Q: A tyrosine lies on a strand amid the charged side chains of this site, on a DUF3168 domain-containing protein from Eggerthellaceae.

The target is: MDARELRRLLLETGMEVHYGHFTGDHPMPYLTYREVGTRDMSADNRALVRTRRWDIDLYTRGKQPEASAKVEALLDAHGIRFSATEYEAADGAFLQTVYEVRLMA

The starting 70-residue minibinder is: SEEEEERERREARERIQRLQELAKKLAKASKEERAELLKEIIRAVKENENIPPYQKLQLESVLKVIKKYQ

This is the structural model for those sequences.
Amino acid sequence: MDARELRRLLLETGMEVHYGHFTGDHPMPYLTYREVGTRDMSADNRALVRTRRWDIDLYTRGKQPEASAKVEALLDAHGIRFSATEYEAADGAFLQTVYEVRLMA
Amino acid sequence: SEEEEERERREARERIQRLQELAKKLAKASKEERAELLKEIIRAVKENENIPPYQKLQLESVLKVIKKYQ
Repeated sequence: MDARELRRLLLETGMEVHYGHFTGDHPMPYLTYREVGTRDMSADNRALVRTRRWDIDLYTRGKQPEASAKVEALLDAHGIRFSATEYEAADGAFLQTVYEVRLMA
Repeated sequence: SEEEEERERREARERIQRLQELAKKLAKASKEERAELLKEIIRAVKENENIPPYQKLQLESVLKVIKKYQ
């Protein structure tokens, strides 16, 4: 699964989807996604299966189980394993849920 | 390496969580305690200048709390 396929998948949630991150104010809920820890062409002697790591960030005003359920159901439906970590903003303005995923290249 | 990447993510998470805890302390602090807490928080913020992009909004949130008590 590549970046275009991941974006297309995330858009099925009905939320806005953007690569990278926003700065400043943006209407919530929304999703961002970003490639992390990329393994490019192997020039070493390792014969490893290629995977790409992605962060999928869900931003909500407070806890919104319906929004996280949409993301998680979509990932589950496509057999994508994930780990999730929630970060509550110090000022209480938003909740950030970071889904870490590994996708076959 | 993958082990190094996971260590770096864990350490970045711990630094942001420490900042969030300090911000909570600032909100509960007496007037006498705030000056020292602000110094500690400002130092910790400077240590997080190279944070991962996904934590930038979390740092901005901490800065808003700091600004409220300056």

How do they meet?

A: Binder helices 1 and 3 and a loop lie against the target's strands, including that tyrosine, Tyr87, and its loop around Ala90. All structures and binding effects here are computed, with nothing measured experimentally.

Q: What does Glu60→Thr do in binder helix 3?

A: It is predicted to be deleterious. Glu60 only grazes target Gly24, and the mutant has no reliable placement, so the cause is unclear.

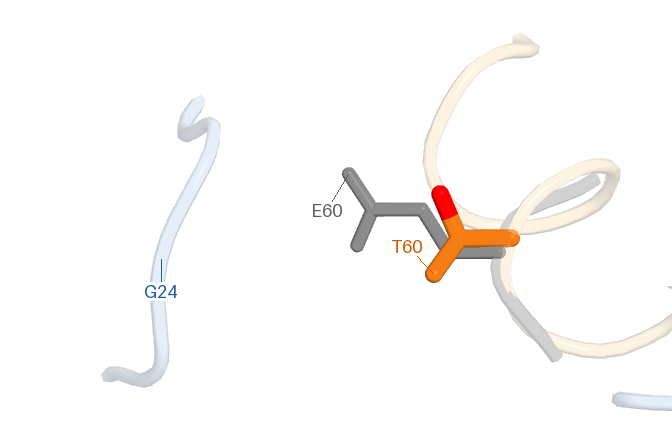
Glu60→Thr near target Gly24, with the old side chain gray, the new one orange and the target blue. Dashes in these pictures mark polar contacts in a single prediction; the discussion ignores those that don't recur across predictions.

Q: And Arg13→Phe in helix 1?

A: This is predicted to stabilize the complex greatly, and it becomes the working design. Arginine rests against target Tyr87; phenylalanine keeps that contact and adds Val98, suggesting that a ring suits this hydrophobic patch. Binder Glu6 and Arg9 also gain packing against target Arg53 and Asp55, respectively.

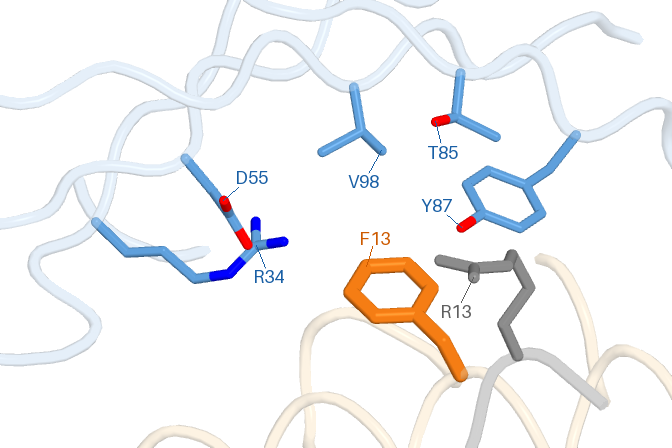
Arg13→Phe with target Tyr87 and Val98.

Q: What about Glu6→Lys + Gln55→Gly, in helix 1 and the loop before helix 3?

A: The design is far inferior by the score. Glu6 forms salt bridges with target Arg53 and Arg102, whereas lysine merely brushes Glu100. Glycine loses Gln55's light contact with target Gln96. Charge reversal and a looser loop could each contribute.

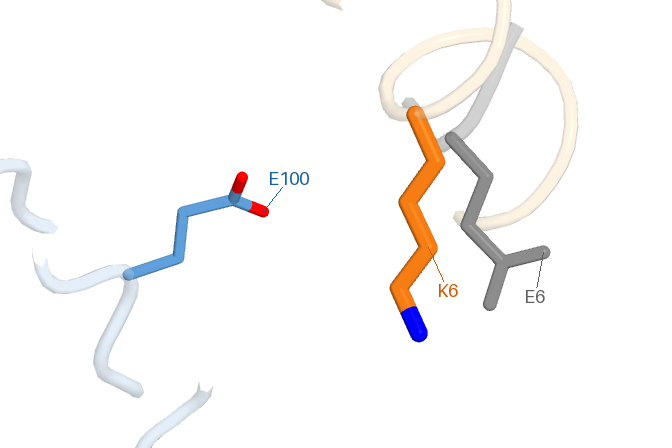
Glu6→Lys near target Glu100, with the old binder laid onto the new pose.

Q: How does Gln55→Asp fare alone?

A: It is predicted to destabilize the complex severely. Gln55's marginal contact with target Gln96 hardly explains that, and the mutant's position is too uncertain to interpret.

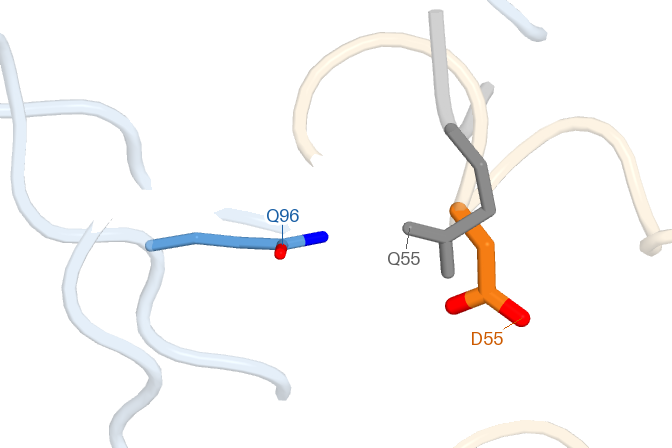
Gln55→Asp beside target Gln96.

Q: What happens with Arg9→Leu in helix 1?

A: The mutation is predicted to be strongly deleterious. Arg9 lies against target Val36 and bridges to Asp55 and Glu100. Leucine keeps only the Val36 contact, so the acidic pair probably needs a positive partner.

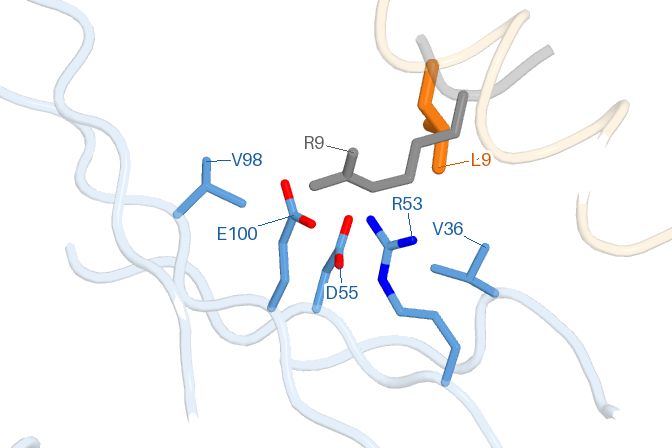
Arg9→Leu with target Val36, Asp55 and Glu100.

Q: And Arg9→Thr + Tyr54→Lys?

A: By the score, this is far inferior, and no dependable pose emerges. Threonine cannot supply Arg9's salt bridges. In the binder's loop, Tyr54 leans on target Arg34, which might repel lysine. Neither effect is isolated.

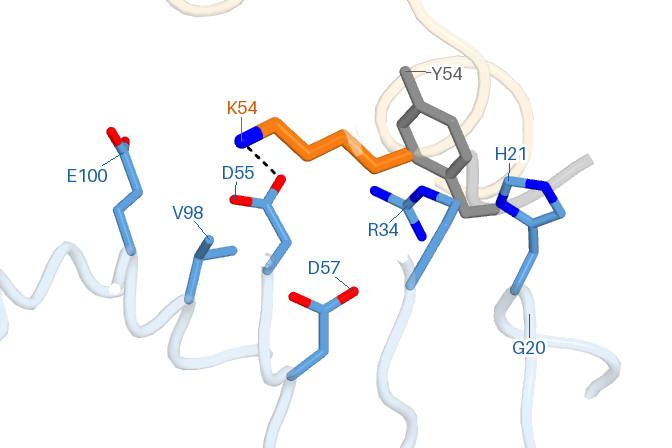
Tyr54→Lys with target His21, Arg34 and Asp57.

Q: What comes of Ala27→Lys + Asn50→Asp, in helix 1 and the loop?

A: The pair is predicted to be beneficial and joins the working design. Neither original residue steadily touches the target. The longer Lys27 reaches the backbone of target Ala90 with a hydrogen bond, and binder Lys64 gains packing against target Asp91. Asp50 finds no lasting partner but may contribute indirectly.

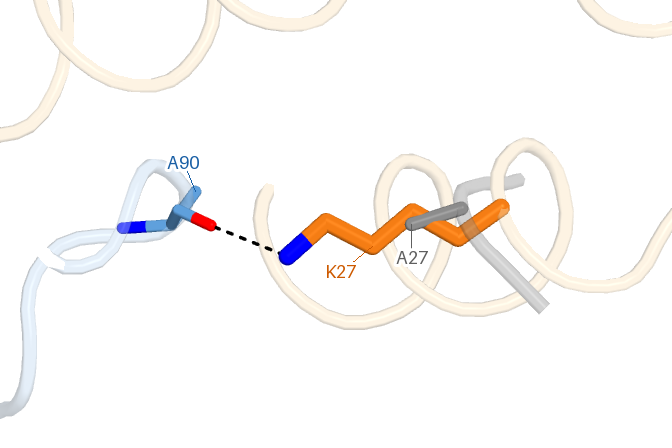
Ala27→Lys beside target Ala90.

Q: What about Tyr54→Arg?

A: It is predicted to destabilize the complex greatly. Arginine trades tyrosine's packing on target Arg34 for His21, Asp55 and Val98, and forms salt bridges with Asp55 and Asp57. However, a backbone hydrogen bond to target Tyr59 disappears, as does some packing by binder Arg9 and Lys64. New charge pairs apparently cannot replace the tyrosine's fit.

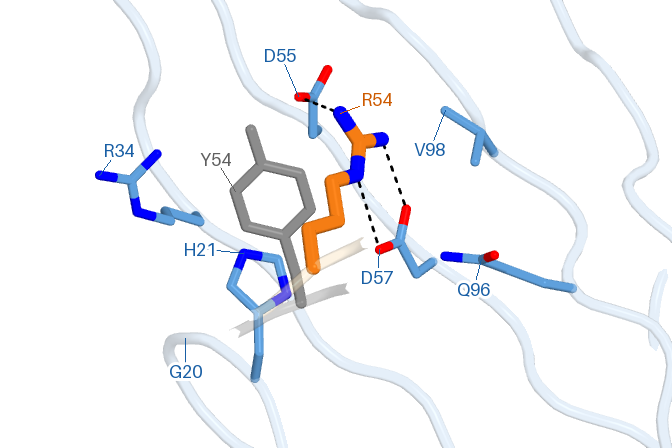
Tyr54→Arg with target His21, Arg34, Asp55 and Asp57.

Q: And Glu6→Pro + Leu57→Ile, in helices 1 and 3?

A: These are predicted to be highly deleterious, leaving the binder's placement uncertain. Proline removes the charge that pairs with target Arg53 and may distort the helix. Isoleucine branches nearer the backbone and may fit poorly where leucine meets target Tyr59 and Phe94.

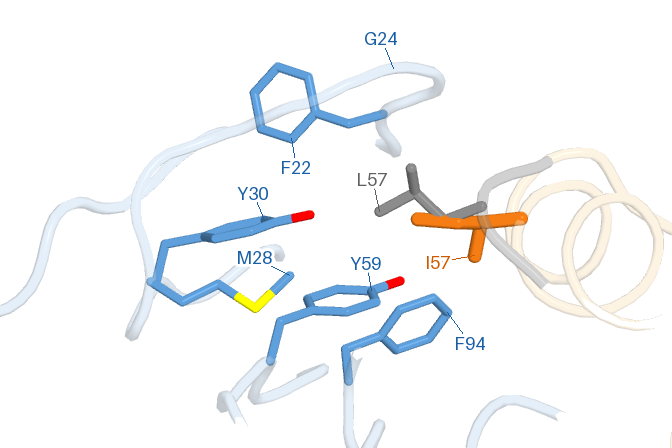
Leu57→Ile with target Tyr30, Tyr59 and Phe94.

Q: How does Phe13→Arg + Gln58→Phe compare?

A: It is inferior by the score. Arg13 leaves target Tyr87 and Val98 for Thr85 and a salt bridge with Glu100. In helix 3, Phe58 lies against target Glu88 and Ala89 but cannot make glutamine's hydrogen bonds to Gln96 and the Tyr87 backbone. Either loss could matter.

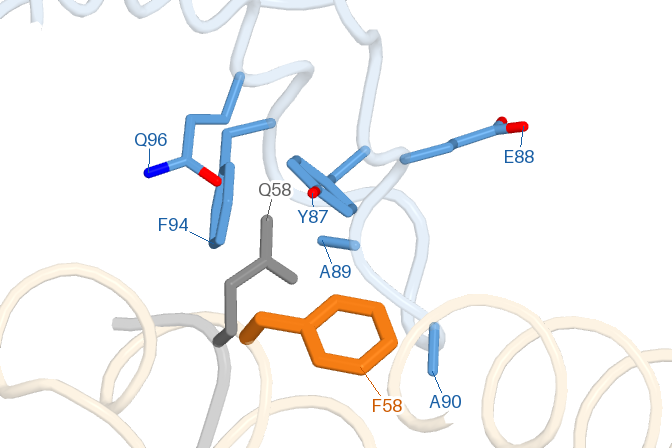
Gln58→Phe with target Tyr87, Glu88, Ala89 and Gln96.

Q: What does Gln20→Ile + Gln55→Leu do?

A: It is predicted to stabilize the complex, and both mutations enter the working design. In helix 1, Ile20 exchanges a hydrogen bond to the target's Glu88 backbone for nonpolar contact with Ala90. Leu55, like glutamine, only skims target Gln96. Binder Arg10 and Lys24 gain salt bridges to target Glu100 and Glu88, respectively. Neither mutation can be credited alone.

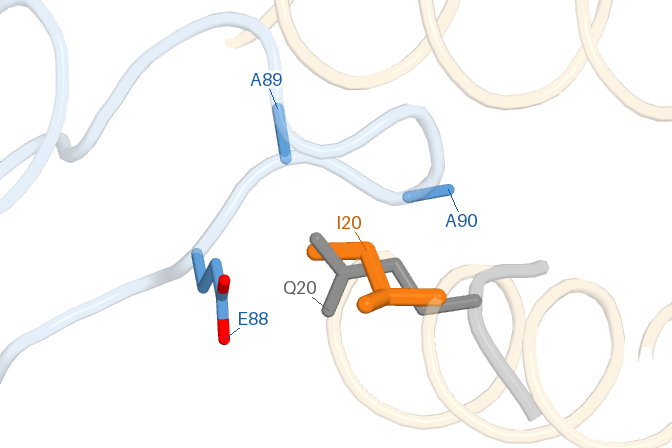
Gln20→Ile with target Glu88, Ala89 and Ala90.

Q: And Arg10→Lys + Ile51→Leu, in helix 1 and the loop?

A: The pair is predicted to be neutral and is not kept. Lys10 loses the bridge to target Glu100, and position 51 stays off the interface. New contacts from binder Glu5 to target Thr38 and binder Arg9 to target Asp55 may compensate.

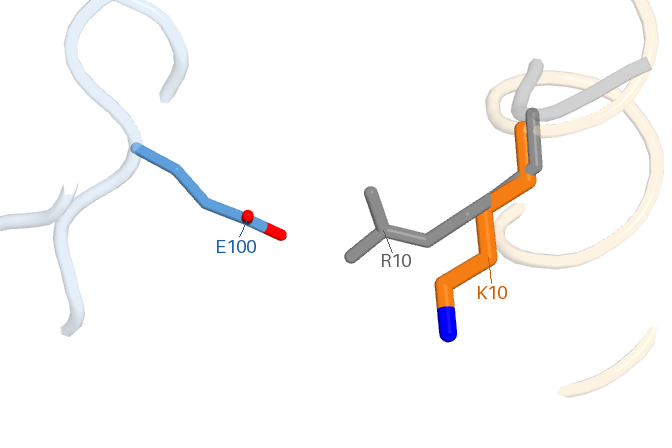
Arg10→Lys near target Glu100.

Q: What about Arg10→Lys + Ser30→Pro?

A: By the score it is level with the working design, which stays. The bridge to target Glu100 goes again, now without replacement, so it seems dispensable. Neither serine nor proline at loop position 30 holds a target contact.

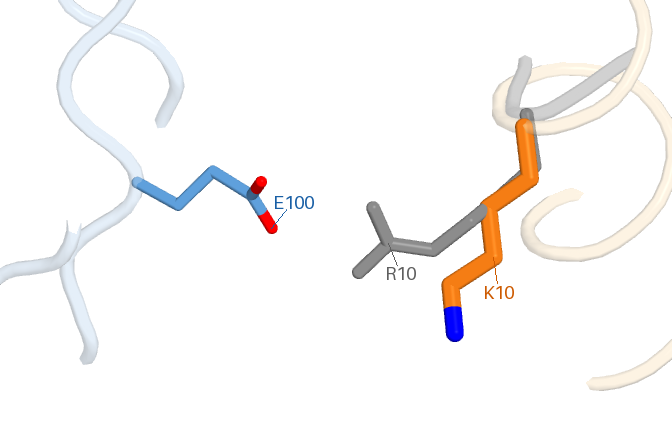
Arg10→Lys and the target's Glu100.

Q: And Ile51→Leu by itself?

A: This too is predicted to be neutral. Neither isomer engages the target steadily, and binder Ile20 slips off target Ala90 at no evident cost.

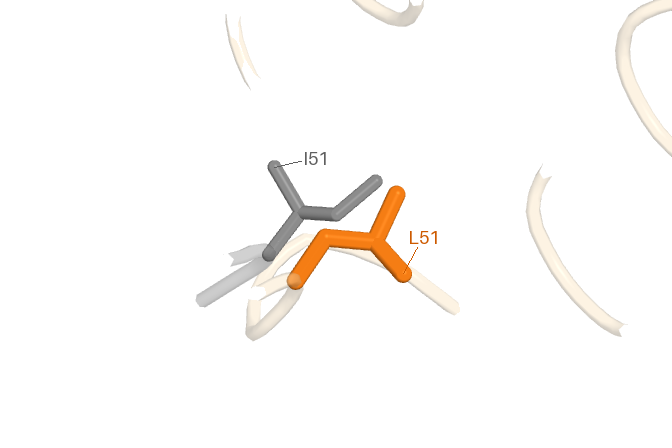
Ile51→Leu, with no target residue near enough to draw.

Q: What follows from Phe13→Asn + Lys24→Tyr, both in helix 1?

A: They are predicted to destabilize the complex sharply. Small, polar Asn13 hydrogen-bonds to target Tyr87 but gives up the ring's packing there and on Val98. Tyr24 swaps the salt bridge with target Glu88 for a hydrogen bond to the Ala89 backbone. Both may be poor trades.

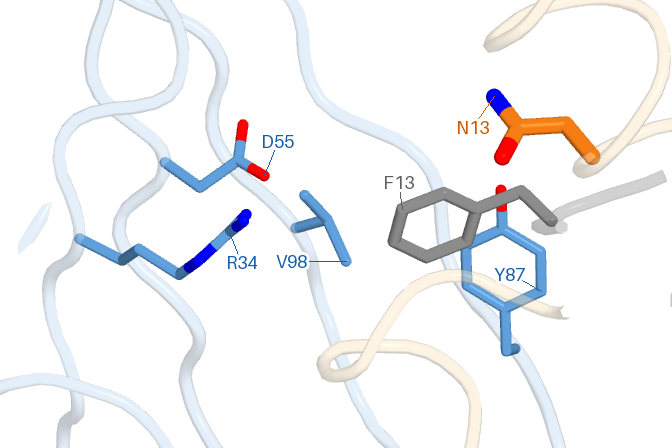
Phe13→Asn with target Tyr87 and Val98.

Q: How about Glu5→Arg + Glu49→Gln, in helix 1 and the loop?

A: The predicted effect is neutral. Position 5 only grazes target Val36 with either charge, and position 49 has no steady partner, which probably explains the tolerance.

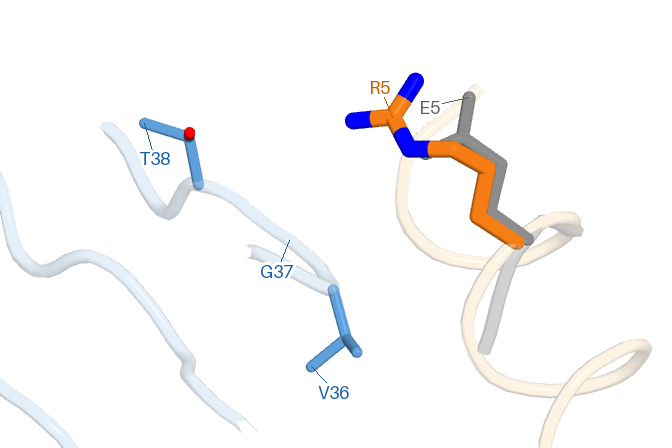
Glu5→Arg near target Val36, Gly37 and Thr38.

Q: And Phe13→Arg + Ile42→Gln?

A: It is about equal by the score and is not adopted. Arg13 holds target Tyr87 but loses Val98, while position 42, in helix 2, remains outside the interface. The contacts do not explain why arginine is tolerated here, so phenylalanine's advantage may depend on context.

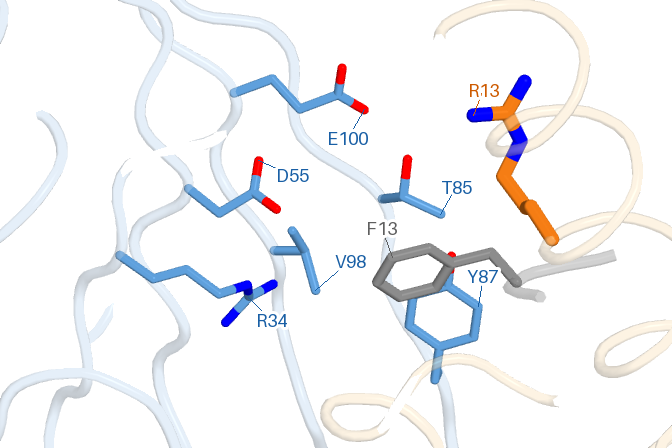
Phe13→Arg with target Tyr87, Val98 and Glu100.

Q: What does Glu49→Gln do alone?

A: It is predicted to be neutral. Neither side chain keeps contact with the target, and a new hydrogen bond from binder Glu2 to the target's Arg39 backbone brings no clear gain.

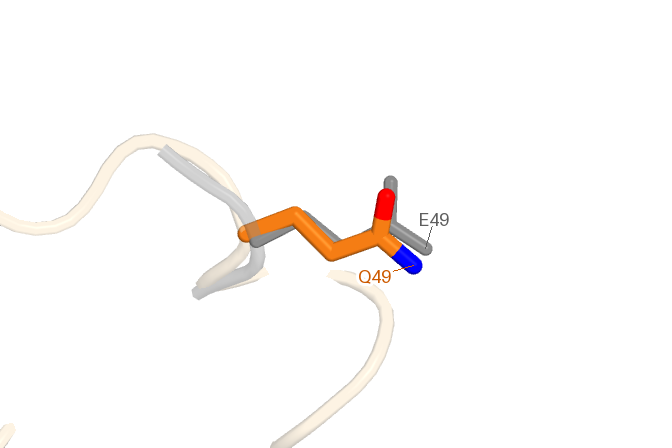
Glu49→Gln, with no target residue within drawing range.

Q: And Arg9→Lys + Val62→Gly?

A: This design is far inferior by the score and lacks a trustworthy pose. Lysine keeps the charge but may not span target Asp55 and Glu100 as arginine does. Val62 scarcely reaches target Ala90, though glycine could weaken helix 3.

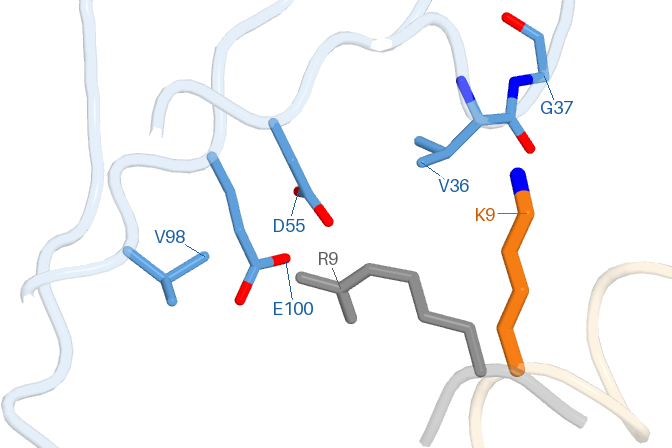
Arg9→Lys with target Val36, Asp55 and Glu100, the variant laid onto the earlier design's pose.

Q: Which design is best overall?

A: The one carrying Arg13→Phe + Gln20→Ile + Ala27→Lys + Asn50→Asp + Gln55→Leu. It is far superior to the start by the score, and its interface is predicted with confidence.

Its sequence is: SEEEEERERREAFERIQRLIELAKKLKKASKEERAELLKEIIRAVKENEDIPPYLKLQLESVLKVIKKYQ

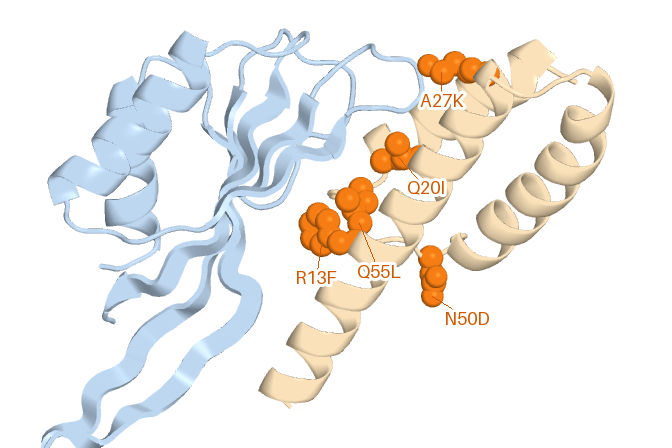
The whole final complex, target pale blue and binder pale orange, with side chains that differ from the start as orange spheres.

Q: What does this target want from a binder?

A: On helix 1, the predictions favor arginine at 9 for target Asp55 and Glu100, and phenylalanine at 13 for target Tyr87 and Val98, although one design tolerates arginine there. In the loop they favor Tyr54 against target Arg34.

Paired mutations give more tentative support to an acidic Glu6 facing target Arg53, and to nonpolar Ile20 with positive Lys24 and Lys27 along target Glu88 to Ala90. The same holds for Leu57 against the target's aromatic rings and for hydrogen-bonding Gln58. Binder Ser61 and Val65 also contact the target's loop but are never varied.

The predictions disfavor removing the charge at binder position 9, or placing a basic residue at 54, aspartate at 55 or threonine at 60. Proline or glycine within the contacting helices also looks risky.